# Designing a nanobody against a DnaA C-terminal domain-containing protein

Our target is the chromosomal replication initiator DnaA C-terminal domain-containing protein from Alistipes indistinctus.

Target sequence: MQKIVERYAAACGFSLEEIIGSSRRSDLSIVRQLIWKRLRDRHASCVELTRLFNRRSHSVIVHGIQRAEGLLEIGDRKALGYQKRMDDV

Starting nanobody, numbered sequentially along the chain: QVQLVEYGGGSVQAGGYLRLSCVASGSISSILAMGWYRQAPGKERELVASISRRGYIYYADSVKGRFTISRDNAKNTVYLQMNSLKPEDTAVYYCAARVSYYSDYDYWGQGTQVTVSS

The predicted pose of the binder on its target:
Amino acid sequence: MQKIVERYAAACGFSLEEIIGSSRRSDLSIVRQLIWKRLRDRHASCVELTRLFNRRSHSVIVHGIQRAEGLLEIGDRKALGYQKRMDDV
Amino acid sequence: QVQLVEYGGGSVQAGGYLRLSCVASGSISSILAMGWYRQAPGKERELVASISRRGYIYYADSVKGRFTISRDNAKNTVYLQMNSLKPEDTAVYYCAARVSYYSDYDYWGQGTQVTVSS
Repeated sequence: MQKIVERYAAACGFSLEEIIGSSRRSDLSIVRQLIWKRLRDRHASCVELTRLFNRRSHSVIVHGIQRAEGLLEIGDRKALGYQKRMDDV
Repeated sequence: QVQLVEYGGGSVQAGGYLRLSCVASGSISSILAMGWYRQAPGKERELVASISRRGYIYYADSVKGRFTISRDNAKNTVYLQMNSLKPEDTAVYYCAARVSYYSDYDYWGQGTQVTVSS
């Protein structure tokens, strides 16, 4: 799991350390939540995601995925751009 | 394959209210989001508010706190409640629908005029 997270992060211009960390920068938050969605769509467990990203609860992951889905649905330009970069991985 | 019809435009004085509605028909299950664009004379069309299939909502900064978007799924209708209207809100308002994750809003109504006089 960690290796694929690193590849997705790098495609979006972030290091593994930045992406699994706690920074709340707007672009970093969007990319993190898109990675969570992509991994959940590929059957990664919320427990594994919570541990890797050092979050205090599964609900953080669930809400982040819901936000990513909403951003993609309304056509948020940043979310669409980052998703396209991840598709190239 | 999606048809959109707007209702509710008109003229009001500054500080007034209007409620727009947009009825969708056709391939409704393919709609990811519906929203409202506006275009004032001499300006580019801008996204004012949008609501996604999952209920995620966007507002442009210029309308936050004054406009409210909502949806009635039973009627396939999206509403824009416009409160505290300003002359700067004067524009043609277009309902739009997005059906693809990789494109902009593809389906459009014919537009409805909103005029706010001072």

Every structure and binding effect we discuss comes from computational prediction, and none is measured.

## 1. Arg98Asn

We evaluate Arg98Asn, which hurts predicted binding. In the parent sequence, our best design so far, this CDR3 arginine hydrogen-bonds to the backbone of target Leu72 and Glu73 and rests against Ile74 and Gly75. Asparagine is much shorter and may struggle to replace those contacts in this setting, but the variant has no reliable docked structure to tell us. We keep the parent sequence.

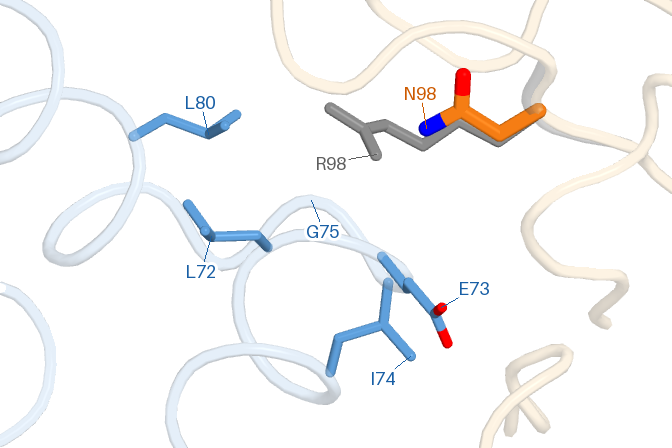
Arg98Asn is overlaid on the parent's pose near target Leu72, Glu73, Ile74 and Gly75, with the old side chain gray, the new one orange and target residues blue. Here and below, any dashes link polar atoms that lie close in one sampled model; the discussion ignores those that don't recur across predictions.

## 2. Tyr56Leu + Tyr58Gln

Binding-wise, the Tyr56Leu + Tyr58Gln variant is predicted to be improved. Both positions lie in CDR2. Leucine covers the same helical patch as the tyrosine, target Gly70, Leu71 and Ile74, so an aliphatic side chain seems sufficient there. Gln58 preserves the contact with target Ile74 and adds a hydrogen bond to Asp76 in the adjoining loop, while binder Ser52 settles against target Gly70. We cannot divide the credit, and both substitutions go forward.

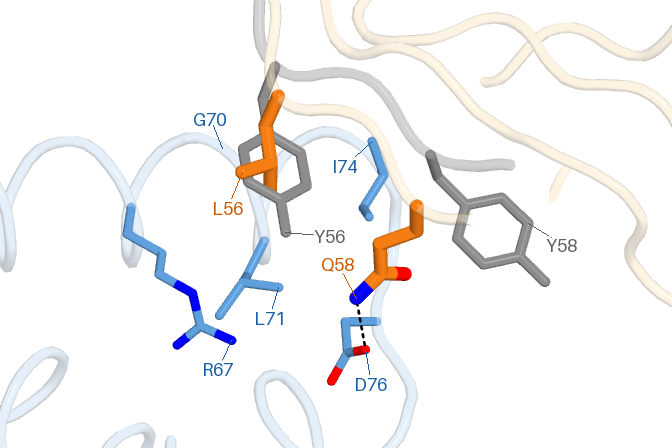
Tyr56Leu + Tyr58Gln is shown with target Arg67, Gly70, Leu71, Ile74 and Asp76.

## 3. Ser50Val

The computed verdict on Ser50Val: binding improves. This CDR2 serine only grazes target Ile74, whereas valine packs against it. A branched, nonpolar side chain is a natural partner for isoleucine, and it probably buries that surface better than a small hydroxyl group does. Val50 joins the parent sequence.

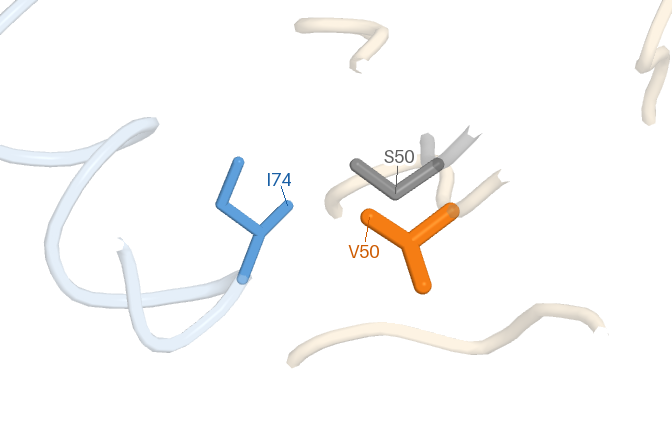
Ser50Val is shown beside target Ile74.

## 4. Arg54Gly

With Arg54Gly, predicted binding comes out stronger than for the parent sequence. Yet look at what we give up. The CDR2 arginine lies against target Glu69 and Gly70, forms salt bridges with Glu69 and Glu73, and hydrogen-bonds to Glu73 through its backbone. Glycine merely brushes Glu73, and binder Arg53 loses its own backbone bond to that residue.

The contacts do not explain the gain. Perhaps glycine lets the loop adopt a more comfortable shape. We carry Gly54 forward.

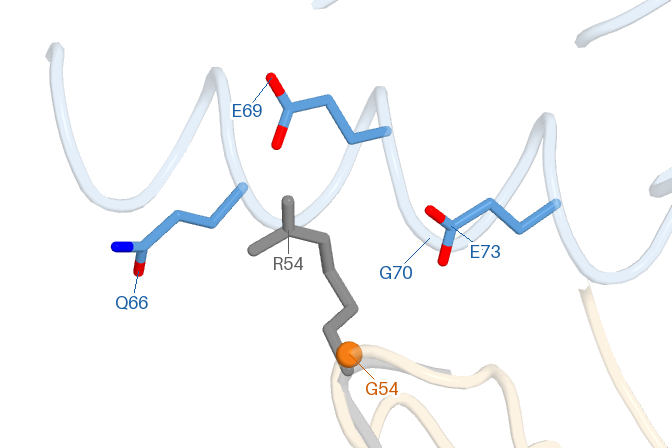
Arg54Gly is shown with target Gln66, Glu69, Gly70 and Glu73.

## 5. Leu56Phe + Arg98Lys + Tyr105Asn

Predicted affinity for the Leu56Phe + Arg98Lys + Tyr105Asn variant goes down sharply. Phe56 still covers target Gly70 and Leu71, trading Arg67 for Ile74. Lys98 stays against target Ile74 and Gly75 but lacks arginine's bonds to the backbone of Leu72 and Glu73. Also in CDR3, Asn105 gives up both tyrosine's packing on target Ile74 and its bond to that residue's backbone.

Binder Gln58 loses target Asp76 too, although binder Tyr102 picks up target Leu80 and binder Asp104 pairs with target Arg77. The lost bonds to the target backbone are a plausible cause, but no substitution is isolated. We discard all three.

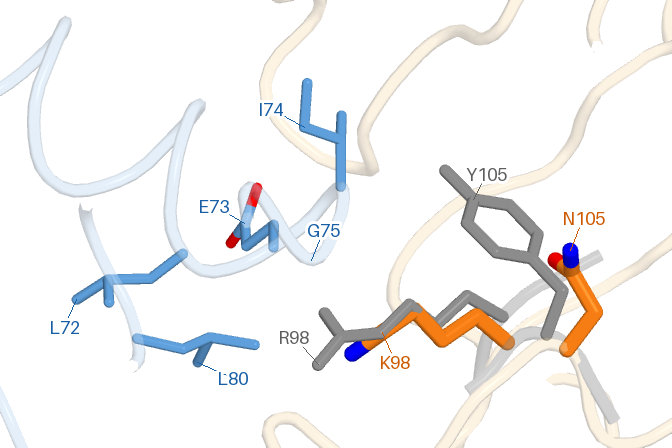
Arg98Lys and Tyr105Asn are shown with target Leu72, Glu73, Ile74, Gly75 and Leu80.

## 6. Arg53Tyr + Leu56Ile + Arg98Lys

Arg53Tyr + Leu56Ile + Arg98Lys leaves the binder's modelled hold on the target much looser. No trustworthy pose emerges, so we reason from the parent sequence. There, Arg53 in CDR2 forms a salt bridge with target Glu73, which neutral tyrosine cannot do. Isoleucine changes the shape facing target Arg67, Gly70 and Leu71, and lysine removes the guanidinium group that reaches the target backbone. Any of these could matter, and none is kept.

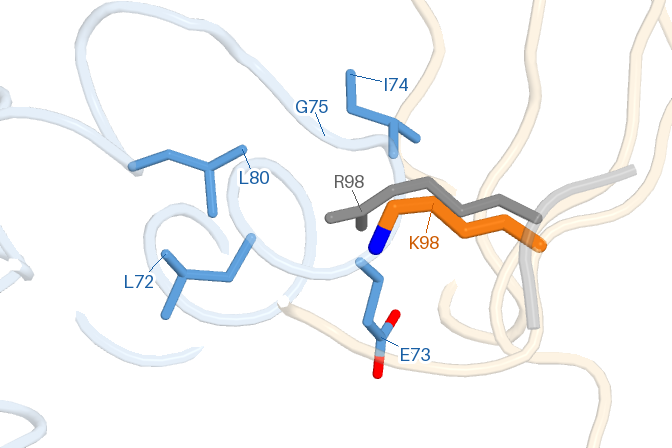
Arg98Lys is shown with target Leu72, Glu73, Ile74, Gly75 and Leu80.

## 7. Ala33Ser

Next we evaluate Ala33Ser, which weakens predicted binding. This CDR1 alanine sits against target Ile74. Serine keeps that contact and adds a hydrogen bond to the backbone of Glu73, while binder Tyr102 gains one to target Asp87.

But binder Ser52 stops packing on target Glu73, and binder Gln58 and Arg98 lose their bonds to target Asp76 and the Leu72 backbone, respectively. A hydroxyl beside the nonpolar Ile74 may cost more than its bond repays. Alanine stays.

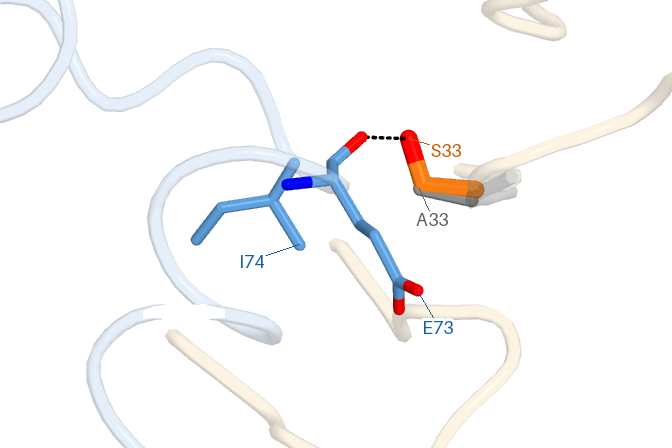
Ala33Ser is shown with target Glu73 and Ile74.

## 8. Gly54Ser + Arg98His

Binding-wise, the Gly54Ser + Arg98His variant is predicted to be severely impaired. Ser54 adds hydrogen bonds to target Glu73 and the Gly70 backbone, and binder Tyr102 reaches target Leu80 and Gln83. His98, however, loses arginine's backbone bonds and only skims target Glu73, Ile74 and Gly75.

Binder Tyr105 also lets go of target Ile74, and binder Arg53 swaps its salt bridge with target Glu73 for a backbone bond. The weakened CDR3 contacts may outweigh the additions, though either substitution could be responsible. The parent sequence stands.

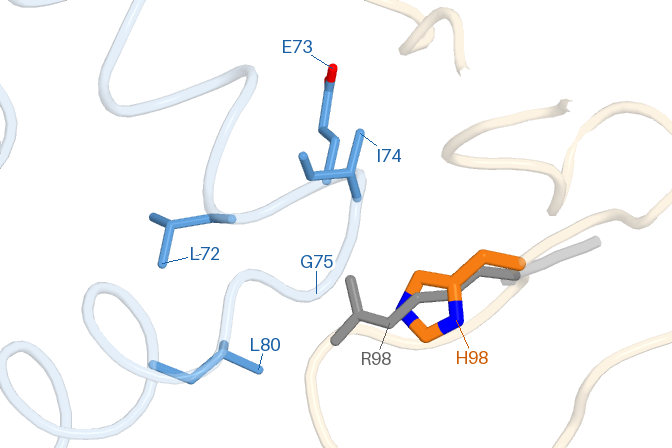
Arg98His is shown with target Leu72, Glu73, Ile74, Gly75 and Leu80.

## 9. Met34Ile + Arg98Asn + Tyr102Ser

The computed verdict on Met34Ile + Arg98Asn + Tyr102Ser: binding improves. Position 34 in CDR1 makes no lasting target contact before or after. Asn98 retains the bond to the target Glu73 backbone but sheds arginine's other contacts. In CDR3, Ser102 lightly touches target Ile74, Gly75 and Leu80, where tyrosine has no stable contact. Binder Ser52 loses its packing on target Glu73, and binder Gln58 its bond to target Asp76.

These contacts offer no clear explanation. Remember that Arg98Asn alone hurts the starting design's prediction, so its effect may depend on its companions or on the earlier CDR2 changes. All three enter the parent sequence.

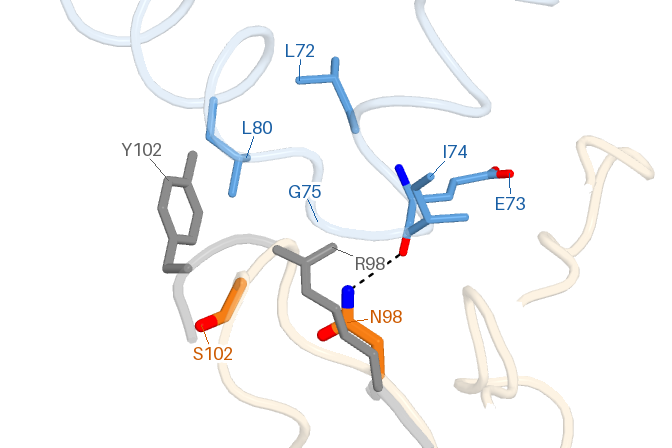
Arg98Asn and Tyr102Ser are shown with target Leu72, Glu73, Ile74, Gly75 and Leu80.

## 10. Ser102Ile

With Ser102Ile, predicted binding comes out weaker than for the parent sequence. You might expect isoleucine to build on serine's light contacts with target Ile74, Gly75 and Leu80, but it makes no consistent contact at all. A small or polar side chain may simply fit this part of the loop better. We keep serine.

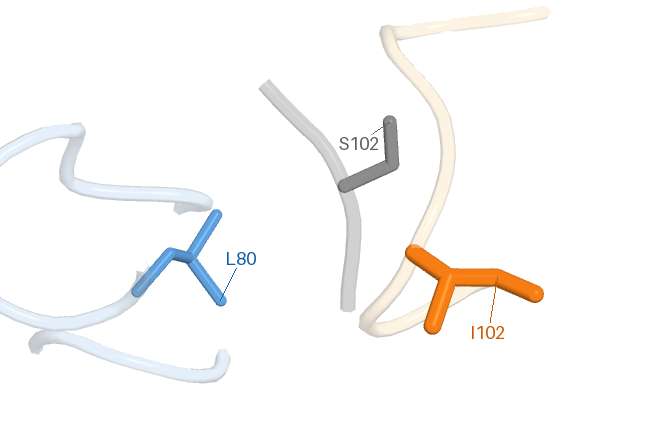
Ser102Ile is shown near target Leu80.

## 11. Gly54Pro

Predicted affinity for the Gly54Pro variant drops steeply. In the current parent sequence, the Gly54 backbone hydrogen-bonds to target Glu73. Proline loses that bond and only brushes Gly70 and Glu73. Binder Ser52 also loses its bond to target Glu73, though it gains packing on Gly70. Proline has no backbone NH to donate and its ring restricts the loop, which likely disrupts how CDR2 cradles the glutamate. Glycine remains.

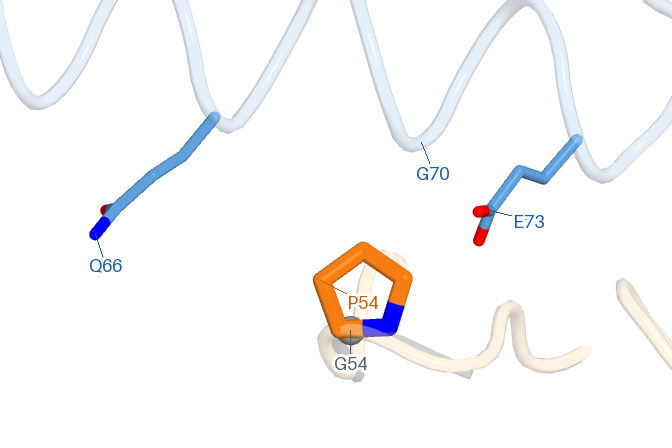
Gly54Pro is shown with target Gln66, Gly70 and Glu73.

## 12. Ser103Thr

Ser103Thr leaves the modelled hold on the target about as it was. Both side chains at this CDR3 position rest against target Arg77. Threonine keeps the hydroxyl and adds a methyl group, which apparently neither clashes nor finds anything useful to bury. We stay with serine.

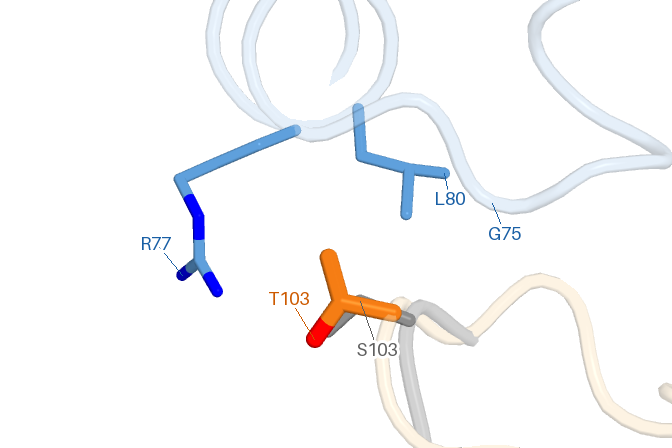
Ser103Thr is shown with target Gly75, Arg77 and Leu80.

## 13. Val50Ser + Leu56Ser + Ser102Tyr

We evaluate Val50Ser + Leu56Ser + Ser102Tyr, which badly hurts predicted binding. The pose is too uncertain to read. In the parent sequence, Val50 covers target Ile74 and Leu56 covers target Gly70 and Leu71, so the serines presumably strip nonpolar packing from the helix. Tyrosine also restores bulk at binder position 102. We cannot apportion the loss, and nothing carries forward.

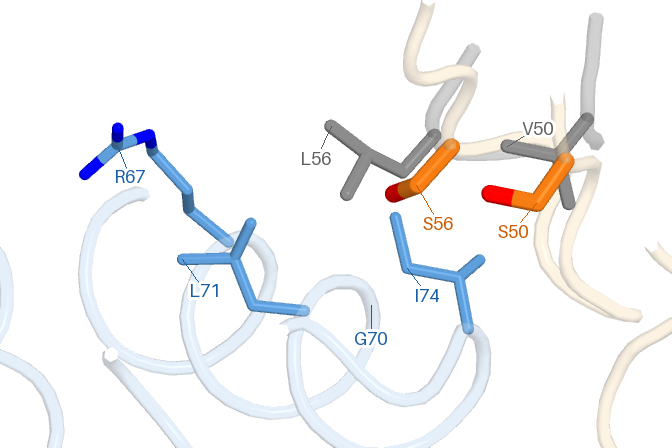
Leu56Ser and Val50Ser are shown with target Arg67, Gly70, Leu71 and Ile74.

## 14. Ala33Ser + Val50Ser

Binding-wise, the Ala33Ser + Val50Ser variant is predicted to be impaired. Ser33 again touches target Ile74 and bonds to the Glu73 backbone. Ser50 retreats to a glancing contact with target Ile74, while binder Ser52 gains packing on target Gly70. Our earlier single substitutions disfavor serine at each position, which supports the inference that Ile74 prefers nonpolar neighbors. We retain Ala33 and Val50.

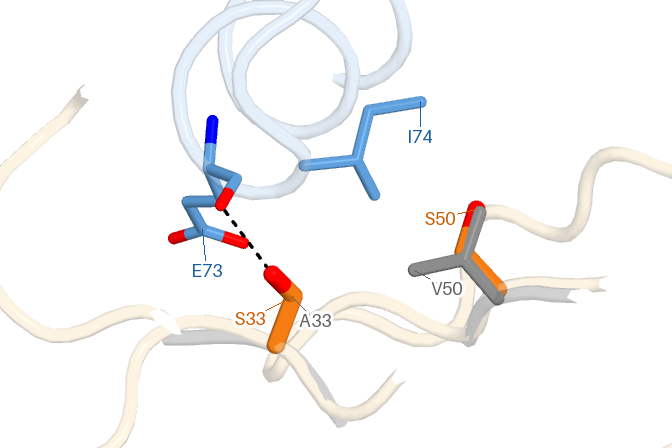
Ala33Ser + Val50Ser is shown with target Glu73 and Ile74.

## 15. Leu32His + Gln58Lys + Tyr101Leu

The computed verdict on Leu32His + Gln58Lys + Tyr101Leu: binding worsens greatly. In the parent sequence, Leu32 in CDR1 leans on target Glu73, Gln58 on target Ile74, and Tyr101 in CDR3 on target Leu72 and Glu73. The variant has no dependable pose. Added polarity at 32, a charge at 58 or the missing ring at 101 could each disturb that packing. We set all three aside.

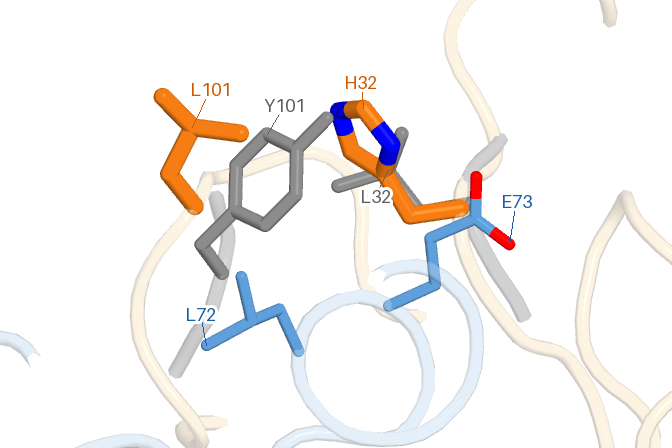
Tyr101Leu and Leu32His are overlaid on the parent's pose beside target Leu72 and Glu73.

## 16. Leu56Lys + Ser103Pro + Asp104Pro

With Leu56Lys + Ser103Pro + Asp104Pro, predicted binding comes out far weaker than for the parent sequence. Again we lack a credible pose. Lysine would bring a charge to where leucine covers target Gly70 and Leu71. Consecutive prolines could reshape CDR3 where Ser103 rests on target Arg77 and Asp104 grazes it. These explanations remain inseparable, and the parent sequence is unchanged.

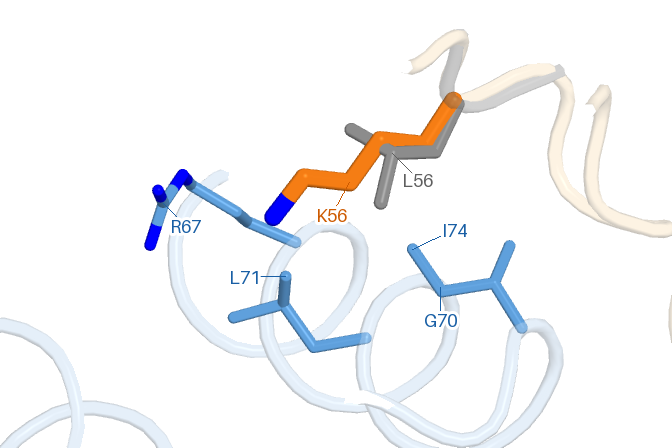
Leu56Lys is overlaid on the parent's pose near target Arg67, Gly70, Leu71 and Ile74.

## 17. Asn98Asp

Predicted affinity for the Asn98Asp variant goes down sharply. Asparagine hydrogen-bonds to the target Glu73 backbone, while aspartate only skims target Leu72 through Gly75. Binder Ser52 gains packing on target Gly70. Asparagine and aspartate are nearly the same size, so chemistry is the likely cause: a carboxylate cannot donate a bond to a backbone carbonyl, and it brings negative charge near Glu73. We keep Asn98.

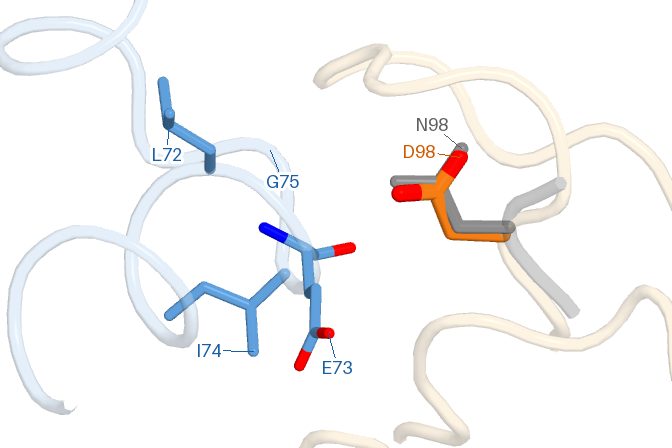
Asn98Asp is shown with target Leu72, Glu73, Ile74 and Gly75.

## What this target wants from a binder

Our best design comes from variant 9 and carries Met34Ile + Ser50Val + Arg54Gly + Tyr56Leu + Tyr58Gln + Arg98Asn + Tyr102Ser. It is predicted to bind far better than the starting nanobody, with a confidently modelled interface.

Final sequence: QVQLVEYGGGSVQAGGYLRLSCVASGSISSILAIGWYRQAPGKERELVAVISRGGLIQYADSVKGRFTISRDNAKNTVYLQMNSLKPEDTAVYYCAANVSYSSDYDYWGQGTQVTVSS

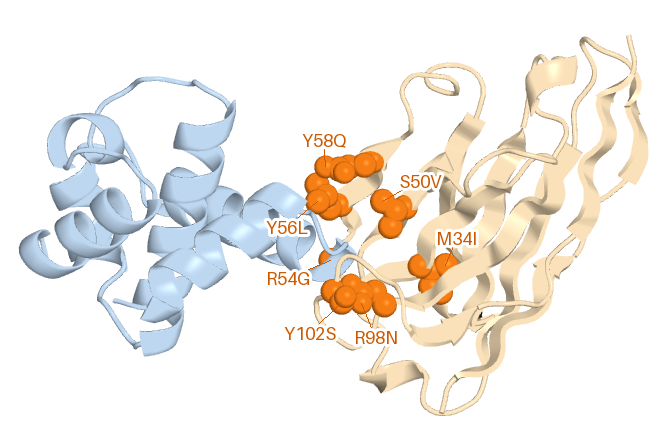
The whole final complex shows the target in pale blue and the binder in pale orange, with side chains that differ from the start as orange spheres.

The predictions favor a binder built around target Glu73 and Ile74. For Ile74, they favor small nonpolar neighbors, Ala33 and Val50, with Gln58 and Tyr105 completing the packing. Binder Leu56 covers the neighboring target Gly70 and Leu71.

For Glu73, the favored arrangement is a hydrogen bond from binder Ser52, a salt bridge from Arg53 and a backbone bond from a flexible Gly54, with Leu32 and Tyr101 packed alongside. The target's backbone offers further anchors, at Glu73 for binder Asn98 and at Ile74 for binder Tyr105. Position 98 appears to need a hydrogen-bond donor suited to its surroundings. Serine is favored over isoleucine at binder position 102, and either serine or threonine serves at 103. Support for binder positions 32, 53, 56, 58, 101 and 105 is less direct, because they change only in combinations.

Finally, the predictions argue against serine at binder positions 33 and 50, proline at 54 and aspartate at 98. An added hydrogen bond earns its place only when the surrounding fit survives.